A Minibinder for UPF0102 Protein HUU47_08950, Residue by Residue

The target is UPF0102 protein HUU47_08950, from Bacteroidota.

Target sequence: MTEKSITGKKGEEAAVEYLIKKGYQIISTNKRFGKAEIDIIAKKDTEIVFVEVKTRTSDFFGFPEEFVTDKKIEMMSKAAEQFIEQNSSFTEIRFDIISVIFKNDKYQITHIEDAFTP

Starting binder, 81 residues: MYDADKFIRETLAALKAGDNKRMAELKEELYEHIDEFTAEELQKFLKMAYRYGPGNIDAADMLLAATMHSAKLKGNVYPAQ

This is the structural model for those sequences.
Amino acid sequence: MTEKSITGKKGEEAAVEYLIKKGYQIISTNKRFGKAEIDIIAKKDTEIVFVEVKTRTSDFFGFPEEFVTDKKIEMMSKAAEQFIEQNSSFTEIRFDIISVIFKNDKYQITHIEDAFTP
Amino acid sequence: MYDADKFIRETLAALKAGDNKRMAELKEELYEHIDEFTAEELQKFLKMAYRYGPGNIDAADMLLAATMHSAKLKGNVYPAQ
């Protein structure tokens, strides 16, 4: 019964394909840093990009809101700190949101670059 | 020309004040003028809405509309399979 993740998984796959088409290198998906999970870690040029994927359908208005809470920002910031500690070649880290909307057997993708700063 | 920066400031103020009546009015204003927003202006609105919109039903509706329009403007509509 916990299959709301099926739509989320398809949305993450669409976001990955989108990023590859836009020239990003995918470093990892669903990477855990303690309690935090980062949907996609990607790289373009010298930037490491932590991506939060927000997936919904136009017909599913009863789903929980997909906003970015203070708690989520804090969790992602801690994950970035751990990433920097584990990778001695420090680069800039950017936080993006990719919104994926399923409509009429199509993915409508909006990529919000540099969506927030800790 | 539509003043998207003013619209964004007024929406943020209404969200911070919890002014639900004003948010309903701003939602209607967005629907009326959405075709006058550039892709860059929609991005600015979306950044604000994602950060400050939690818990507001009108903000959720506005987020959906702006997201869909932005995808159309940038040509980021793809087959699901």

Every structure and every binding effect described here is computed, not measured, and whether any of these designs really binds is unknown.

1. What does K72E do on helix 4 of the starting binder? Predicted affinity is higher, so this candidate becomes the current lead and E72 is carried forward. K72 has no steady contact with the target, and E72 only grazes the target's Q108, so contacts explain little. One possible inference is charge: the target's K103 and K106 lie near this end of the binder, and a negative side chain should suit them better than a positive one.

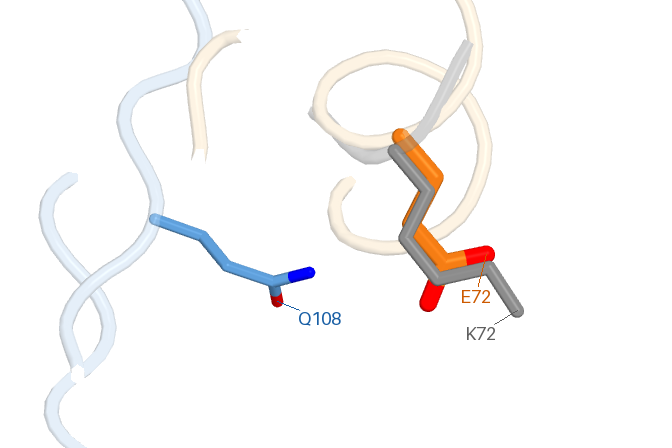
Close-up of K72E, with the old side chain in gray, the new one in orange and the target's Q108 in blue. Here and below, any dashes link polar atoms that lie close in one sampled model; a bond that most other predictions lack is treated as absent in the text.

2. What if L46V on helix 3 is combined with N76G in the loop before the binder's strand? The pair is expected to reduce affinity sharply, and the current lead stays. In the lead, L46 rests against the target's I112, while N76 pairs backbone to backbone with I109 and also touches it. The model settles on no reliable pose for this candidate, so its new contacts cannot be read. Glycine's flexibility may loosen the loop, but the two substitutions are not separated.

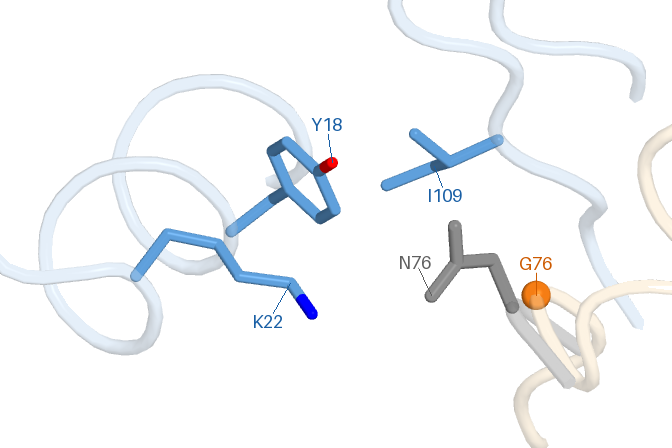
Close-up of N76G, with the target's Y18, K22 and I109.

3. How does the binder respond to P79M, on its strand near the C-terminus? Predicted affinity is essentially unchanged, and the current lead is kept. P79 makes light contact with the target's D105, K106 and Y107; M79 sits more firmly against D105 and K106. The extra contact brings no visible gain, perhaps because an uncharged side chain has little to offer two charged neighbors.

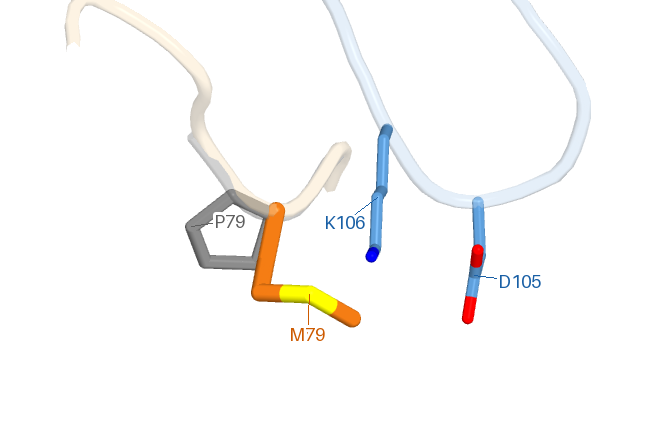
Close-up of P79M, with the target's D105 and K106.

4. Can helix 3 take A49W? Predicted affinity is lower, and the lead does not change. The small A49 only brushes the target's F67, and the much larger W49 does no more than that. Elsewhere, the binder's M68 gains contact with K103 and Y78 with Y18, while A60 loses F67. These mixed shifts do not clearly explain the drop; the likeliest reading is that the added bulk finds no useful place on the target.

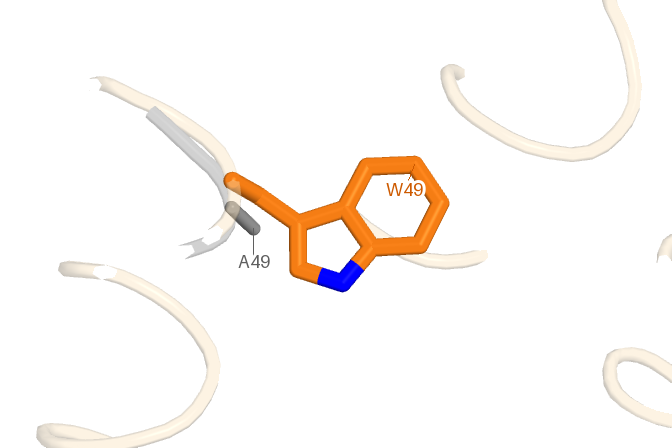
Close-up of A49W; no target residue is close enough to be drawn.

5. What follows when A49E on helix 3 is paired with T67S on helix 4? This candidate is predicted to bind far more weakly, so the current lead remains. Before the change, A49 lightly touches the target's F67, and T67 lies against I101 and T110 while its backbone hydrogen-bonds to T110. No trustworthy pose emerges afterward. A charged glutamate beside aromatic F67 is a plausible problem, but this pair alone cannot assign the blame.

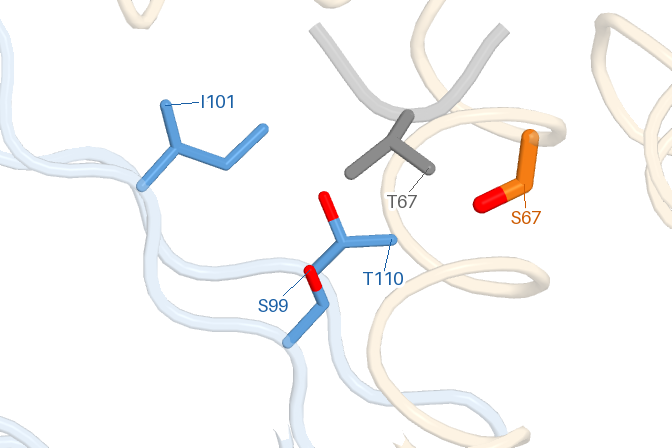
Close-up of T67S, laid onto the earlier design's pose, with the target's S99, I101 and T110.

6. And if T67S is instead joined by K47L on helix 3? Affinity is again expected to fall, though less steeply, and the lead holds. The side chain of K47 hydrogen-bonds to the backbone of the target's D114 and lies against I112 and A115. L47 keeps those two neighbors but loses the hydrogen bond, which a leucine side chain cannot make. S67 retains its backbone bond to T110 but not the side-chain packing. Either loss could matter. Because this candidate does have a readable pose, T67S alone seems an unlikely cause of the previous candidate's failure to settle.

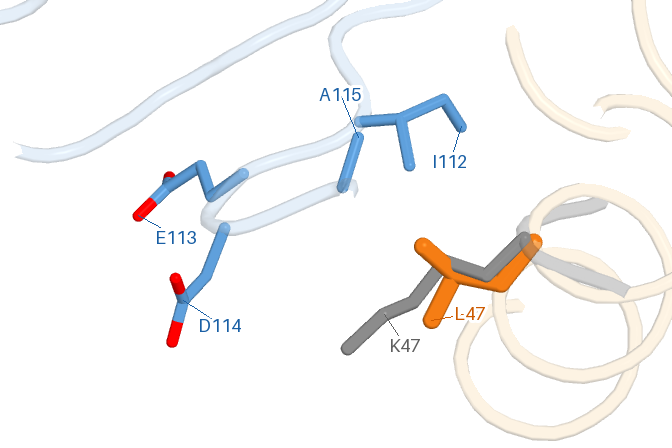
Close-up of K47L, with the target's I112, E113, D114 and A115.

7. What do L63H and T67E do together on helix 4? Predicted affinity is about the same, so the current lead stays. L63 packs against the target's F67, whereas H63 merely grazes R56. E67 keeps the contacts of T67 and adds a salt bridge with R56 and a hydrogen bond to S99. Meanwhile, the binder's P54 and A60 lose their hold on F67. New polar contacts may be offsetting lost greasy ones, though the pair does not show each substitution's share.

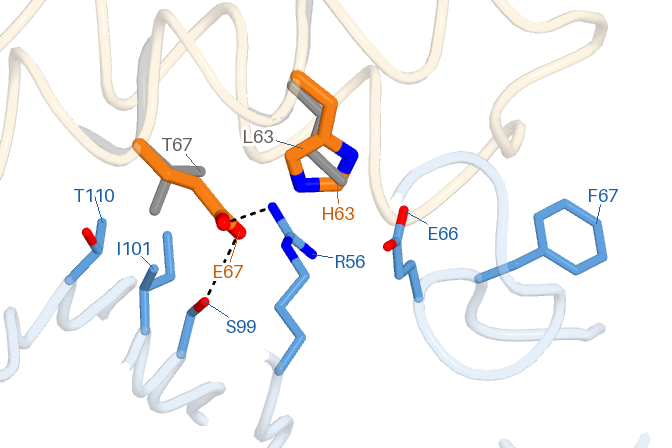
Close-up of T67E and L63H, with the target's R56, E66, F67, S99, I101 and T110.

8. How does the binder fare with R51K on helix 3 and Y78L on the strand? The combination is expected to reduce affinity greatly, leaving the lead in place. R51 forms a salt bridge with the target's D70 and packs on I73; K51 has no steady contact, despite keeping the positive charge. L78 holds the backbone pairing with Y107 and reaches A14, E17, Y18, K21 and I109. Since position 78 gains neighbors, the lost salt bridge is a reasonable suspect, but not an isolated one.

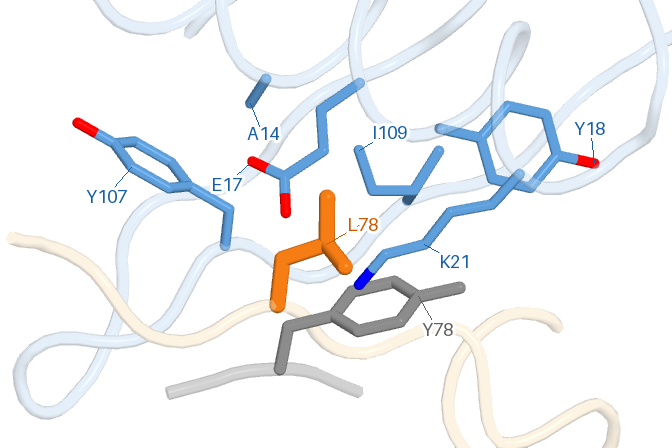
Close-up of Y78L, with the target's A14, E17, Y18, K21, Y107 and I109.

9. Does the picture differ when R51K is paired with Y78E? Predicted affinity is again much lower, and the current lead survives. Y78 normally packs on the target's Y107 and I109 while its backbone pairs with Y107. Here the model gives no dependable pose, so neither new side chain can be placed. Glutamate lacks tyrosine's aromatic ring, which may weaken the hold on these neighbors, but R51K is present too.

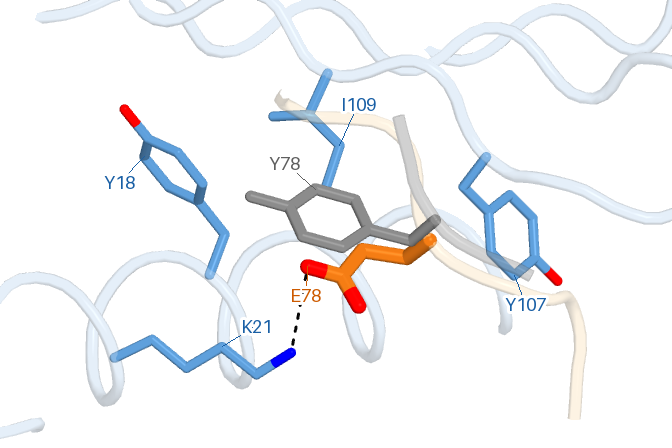
Close-up of Y78E, with the target's Y18, K21, Y107 and I109.

10. What happens with P54E, in the loop between helices 3 and 4, and M68E on helix 4? Predicted affinity is higher; this candidate becomes the current lead, and both substitutions are carried forward. E54 still packs on the target's F67, as P54 did. M68 only skims I101, K103 and Q108, whereas E68 forms a salt bridge with K103. That pairing of opposite charges is the clearest visible gain, although P54E may contribute.

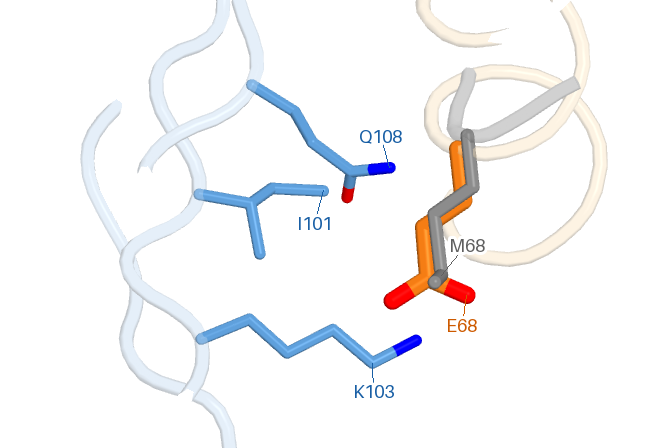
Close-up of M68E, with the target's I101, K103 and Q108.

11. What is the effect of I57P, near the start of helix 4, together with T67L farther along it? The pair is expected to enhance affinity, so it forms the new current lead, with P57 and L67 carried forward. I57 lightly touches the target's G62, and P57 has no steady contact. L67 keeps the backbone bond to T110 and the packing on I101 and T110, and adds S99. The larger nonpolar side chain probably helps there, though I57P is not tested separately.

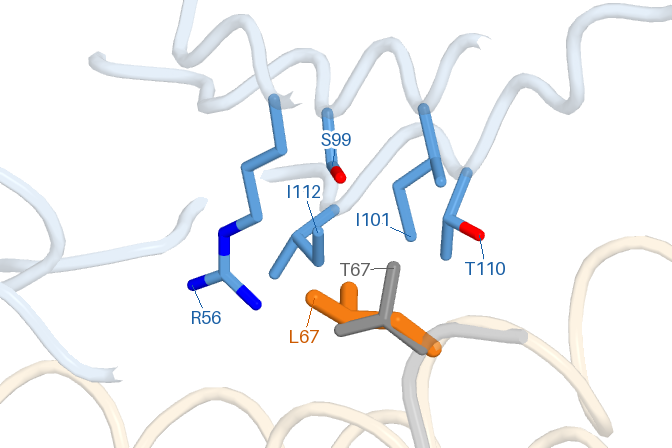
Close-up of T67L, with the target's R56, S99, I101, T110 and I112.

12. What if Q43M on helix 3 is combined with L63S on helix 4? Predicted affinity is lower, and the lead is retained. The side chain of Q43 hydrogen-bonds to the backbone of the target's H111 and packs on I112; M43 touches T110 instead. L63 loses F67, and S63 meets F61. New contacts from the binder's Y50 to K54 and R51 to V68 do not rescue the prediction. Methionine cannot replace glutamine's hydrogen bond, a likely but unisolated cost.

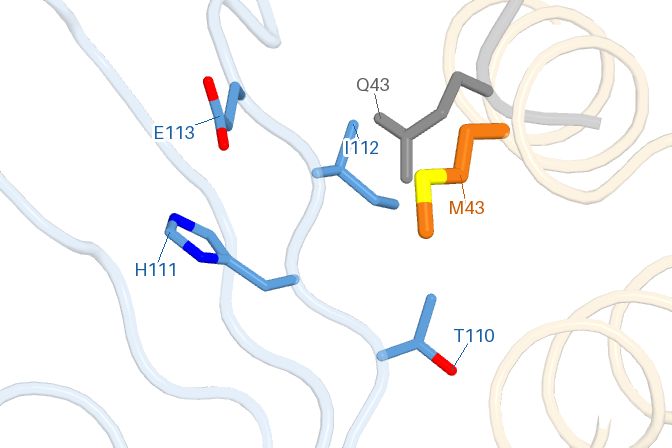
Close-up of Q43M, with the target's T110, H111, I112 and E113.

13. What about Q43F, made alongside P79K on the strand? This candidate has much lower predicted affinity and does not displace the current lead. Q43 offers the same hydrogen bond to H111 and packing on I112, while P79 touches D105, K106 and Y107 only lightly. With no reliable pose, the new contacts are unknown. Phenylalanine, too, lacks the polar group that Q43 uses, but P79K also adds a positive charge near K106.

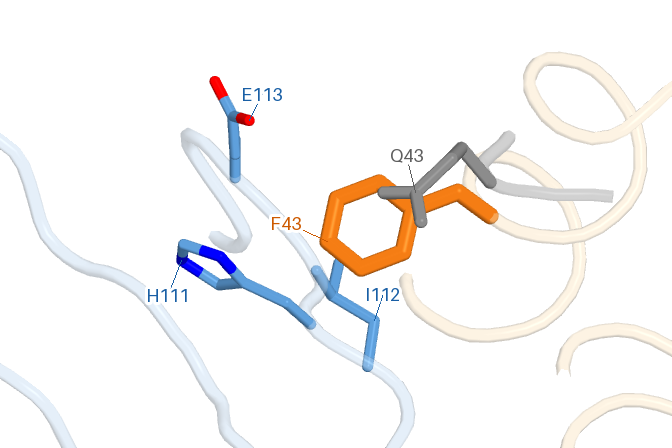
Close-up of Q43F, laid onto the earlier design's pose, with the target's H111, I112 and E113.

14. How do Y50V on helix 3 and Y78E on the strand perform together? They are expected to reduce affinity severely, so the lead stays. Y50 packs on the target's E66, I97 and I112; V50 keeps the first two, gains V68 and loses I112. E78 gains a salt bridge with K106 but gives up its backbone pairing with Y107 and its packing on Y107 and I109. The binder's K47 also loses its contacts with I112 and the backbones of E113 and D114. One new charge pair apparently cannot repay so much.

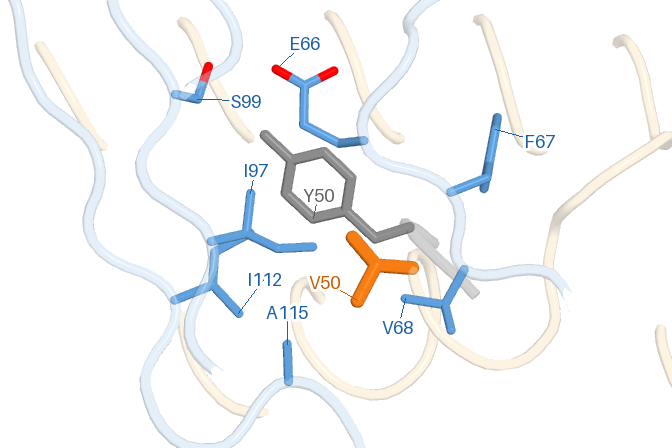
Close-up of Y50V, with the target's E66, F67, V68, I97, S99, I112 and A115.

15. Does A80V, next to the binder's C-terminus, alter the outcome? Predicted affinity is effectively level, and the current lead is unchanged. Both A80 and V80 pair backbone to backbone with the target's D105 and pack on D105 and K106. The contacts match the result: a slightly larger nonpolar side chain seems to add nothing.

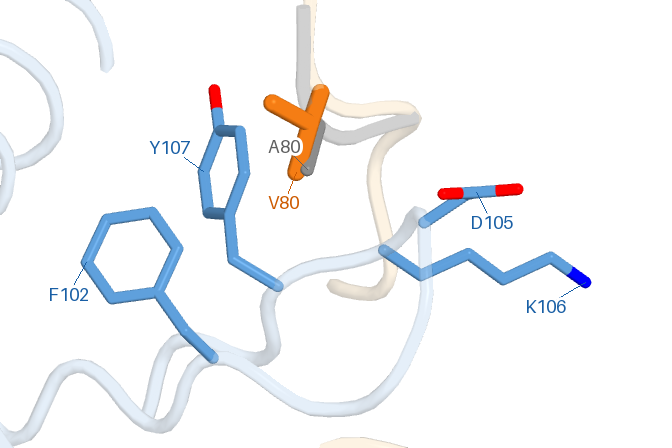
Close-up of A80V, with the target's F102, D105, K106 and Y107.

16. What does N76W do, tested alone in the loop before the strand? Predicted affinity is far lower, and the lead persists. W76 keeps the backbone pairing with the target's I109 but swaps packing on I109 for Y18 and K22. Nearby, the binder's Y78 loses its packing on Y107, and A80 trades K106 for F102. The bulky ring probably disturbs its neighbors, so keeping the backbone bond is not enough.

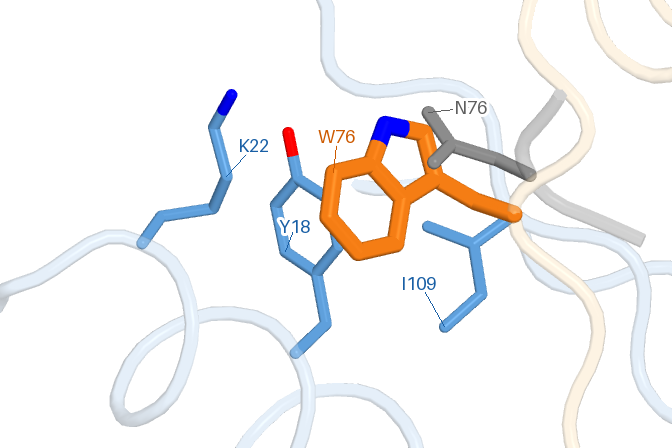
Close-up of N76W, with the target's Y18, K22 and I109.

17. What results from R51L on helix 3 and L67A on helix 4? The pair is predicted to bind much more weakly, and the current lead remains. L51 cannot form the salt bridge with the target's D70, and it packs on V68 and F116 instead. A67 keeps the backbone bond to T110 but loses the packing on S99, I101 and T110, as expected of a smaller side chain. Both losses are plausible causes, and their shares are unknown.

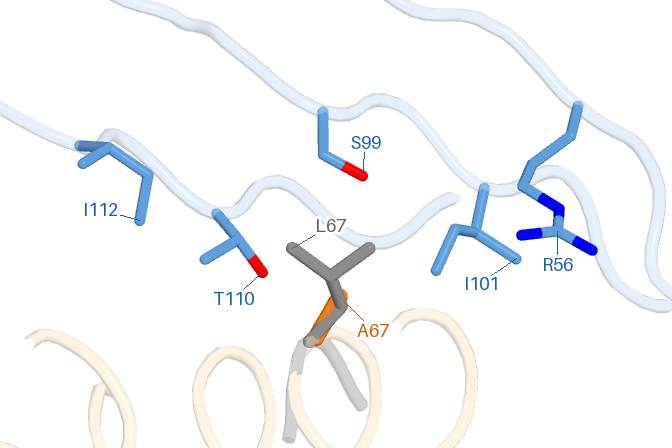
Close-up of L67A, with the target's R56, S99, I101, T110 and I112.

18. And how does N76R, also a single substitution, behave in that loop? It is expected to lower affinity drastically, so the current lead stands. N76 pairs with the target's I109 through its backbone and packs on it; for R76, no pose is dependable enough to read. A long, positively charged side chain may fit poorly near the target's K22, but the contacts cannot confirm this.

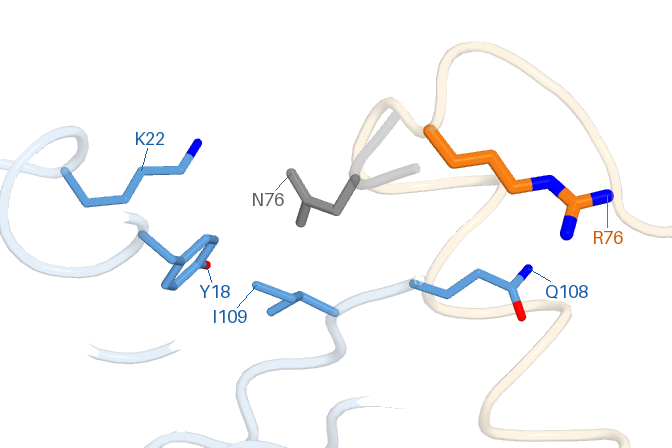
Close-up of N76R, laid onto the earlier design's pose, with the target's Y18, K22, Q108 and I109.

The best design overall is therefore the lead formed by I57P and T67L, which also carries K72E, P54E and M68E. Its predicted affinity is much higher than that of the starting binder.

Final binder: MYDADKFIRETLAALKAGDNKRMAELKEELYEHIDEFTAEELQKFLKMAYRYGEGNPDAADMLLAALEHSAELKGNVYPAQ

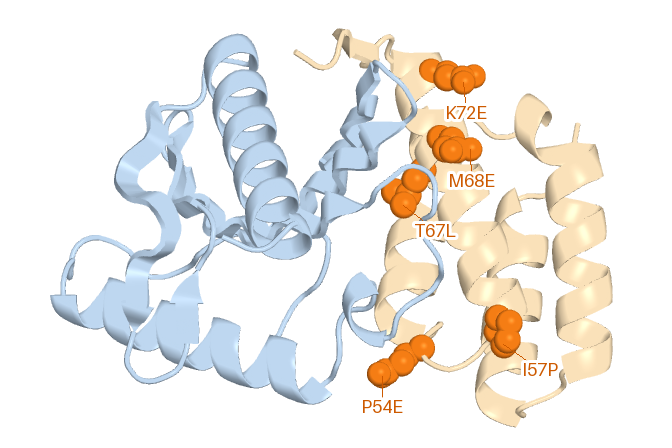
The whole final complex, with the target in pale blue, the binder in pale orange, and the side chains that differ from the start as orange spheres.

So what does this target want from a binder? On helix 3, the predictions favor keeping Q43 and K47, whose side chains hydrogen-bond to the target's backbone, and R51, which pairs with D70. Every replacement tried at these positions came with a loss, though always alongside another substitution. L46 and Y50 supply packing around I112, and their evidence is likewise shared.

On helix 4, position 67 appears to want a sizable nonpolar side chain against I101 and T110, while a negative charge at 68 suits K103. L63 packs on F67; histidine there was tolerated alongside T67E, but serine came with a loss. Near the C-terminus, N76 has the firmest case: tryptophan and arginine each failed badly in the predictions on their own. Y78 looks best left as tyrosine, while P79M and A80V made no real difference.

What the predictions advise against is bulk at A49 or N76, and trading a specific hydrogen bond or salt bridge for grease. Added contacts alone are a poor guide, since several candidates gained some and still fell behind.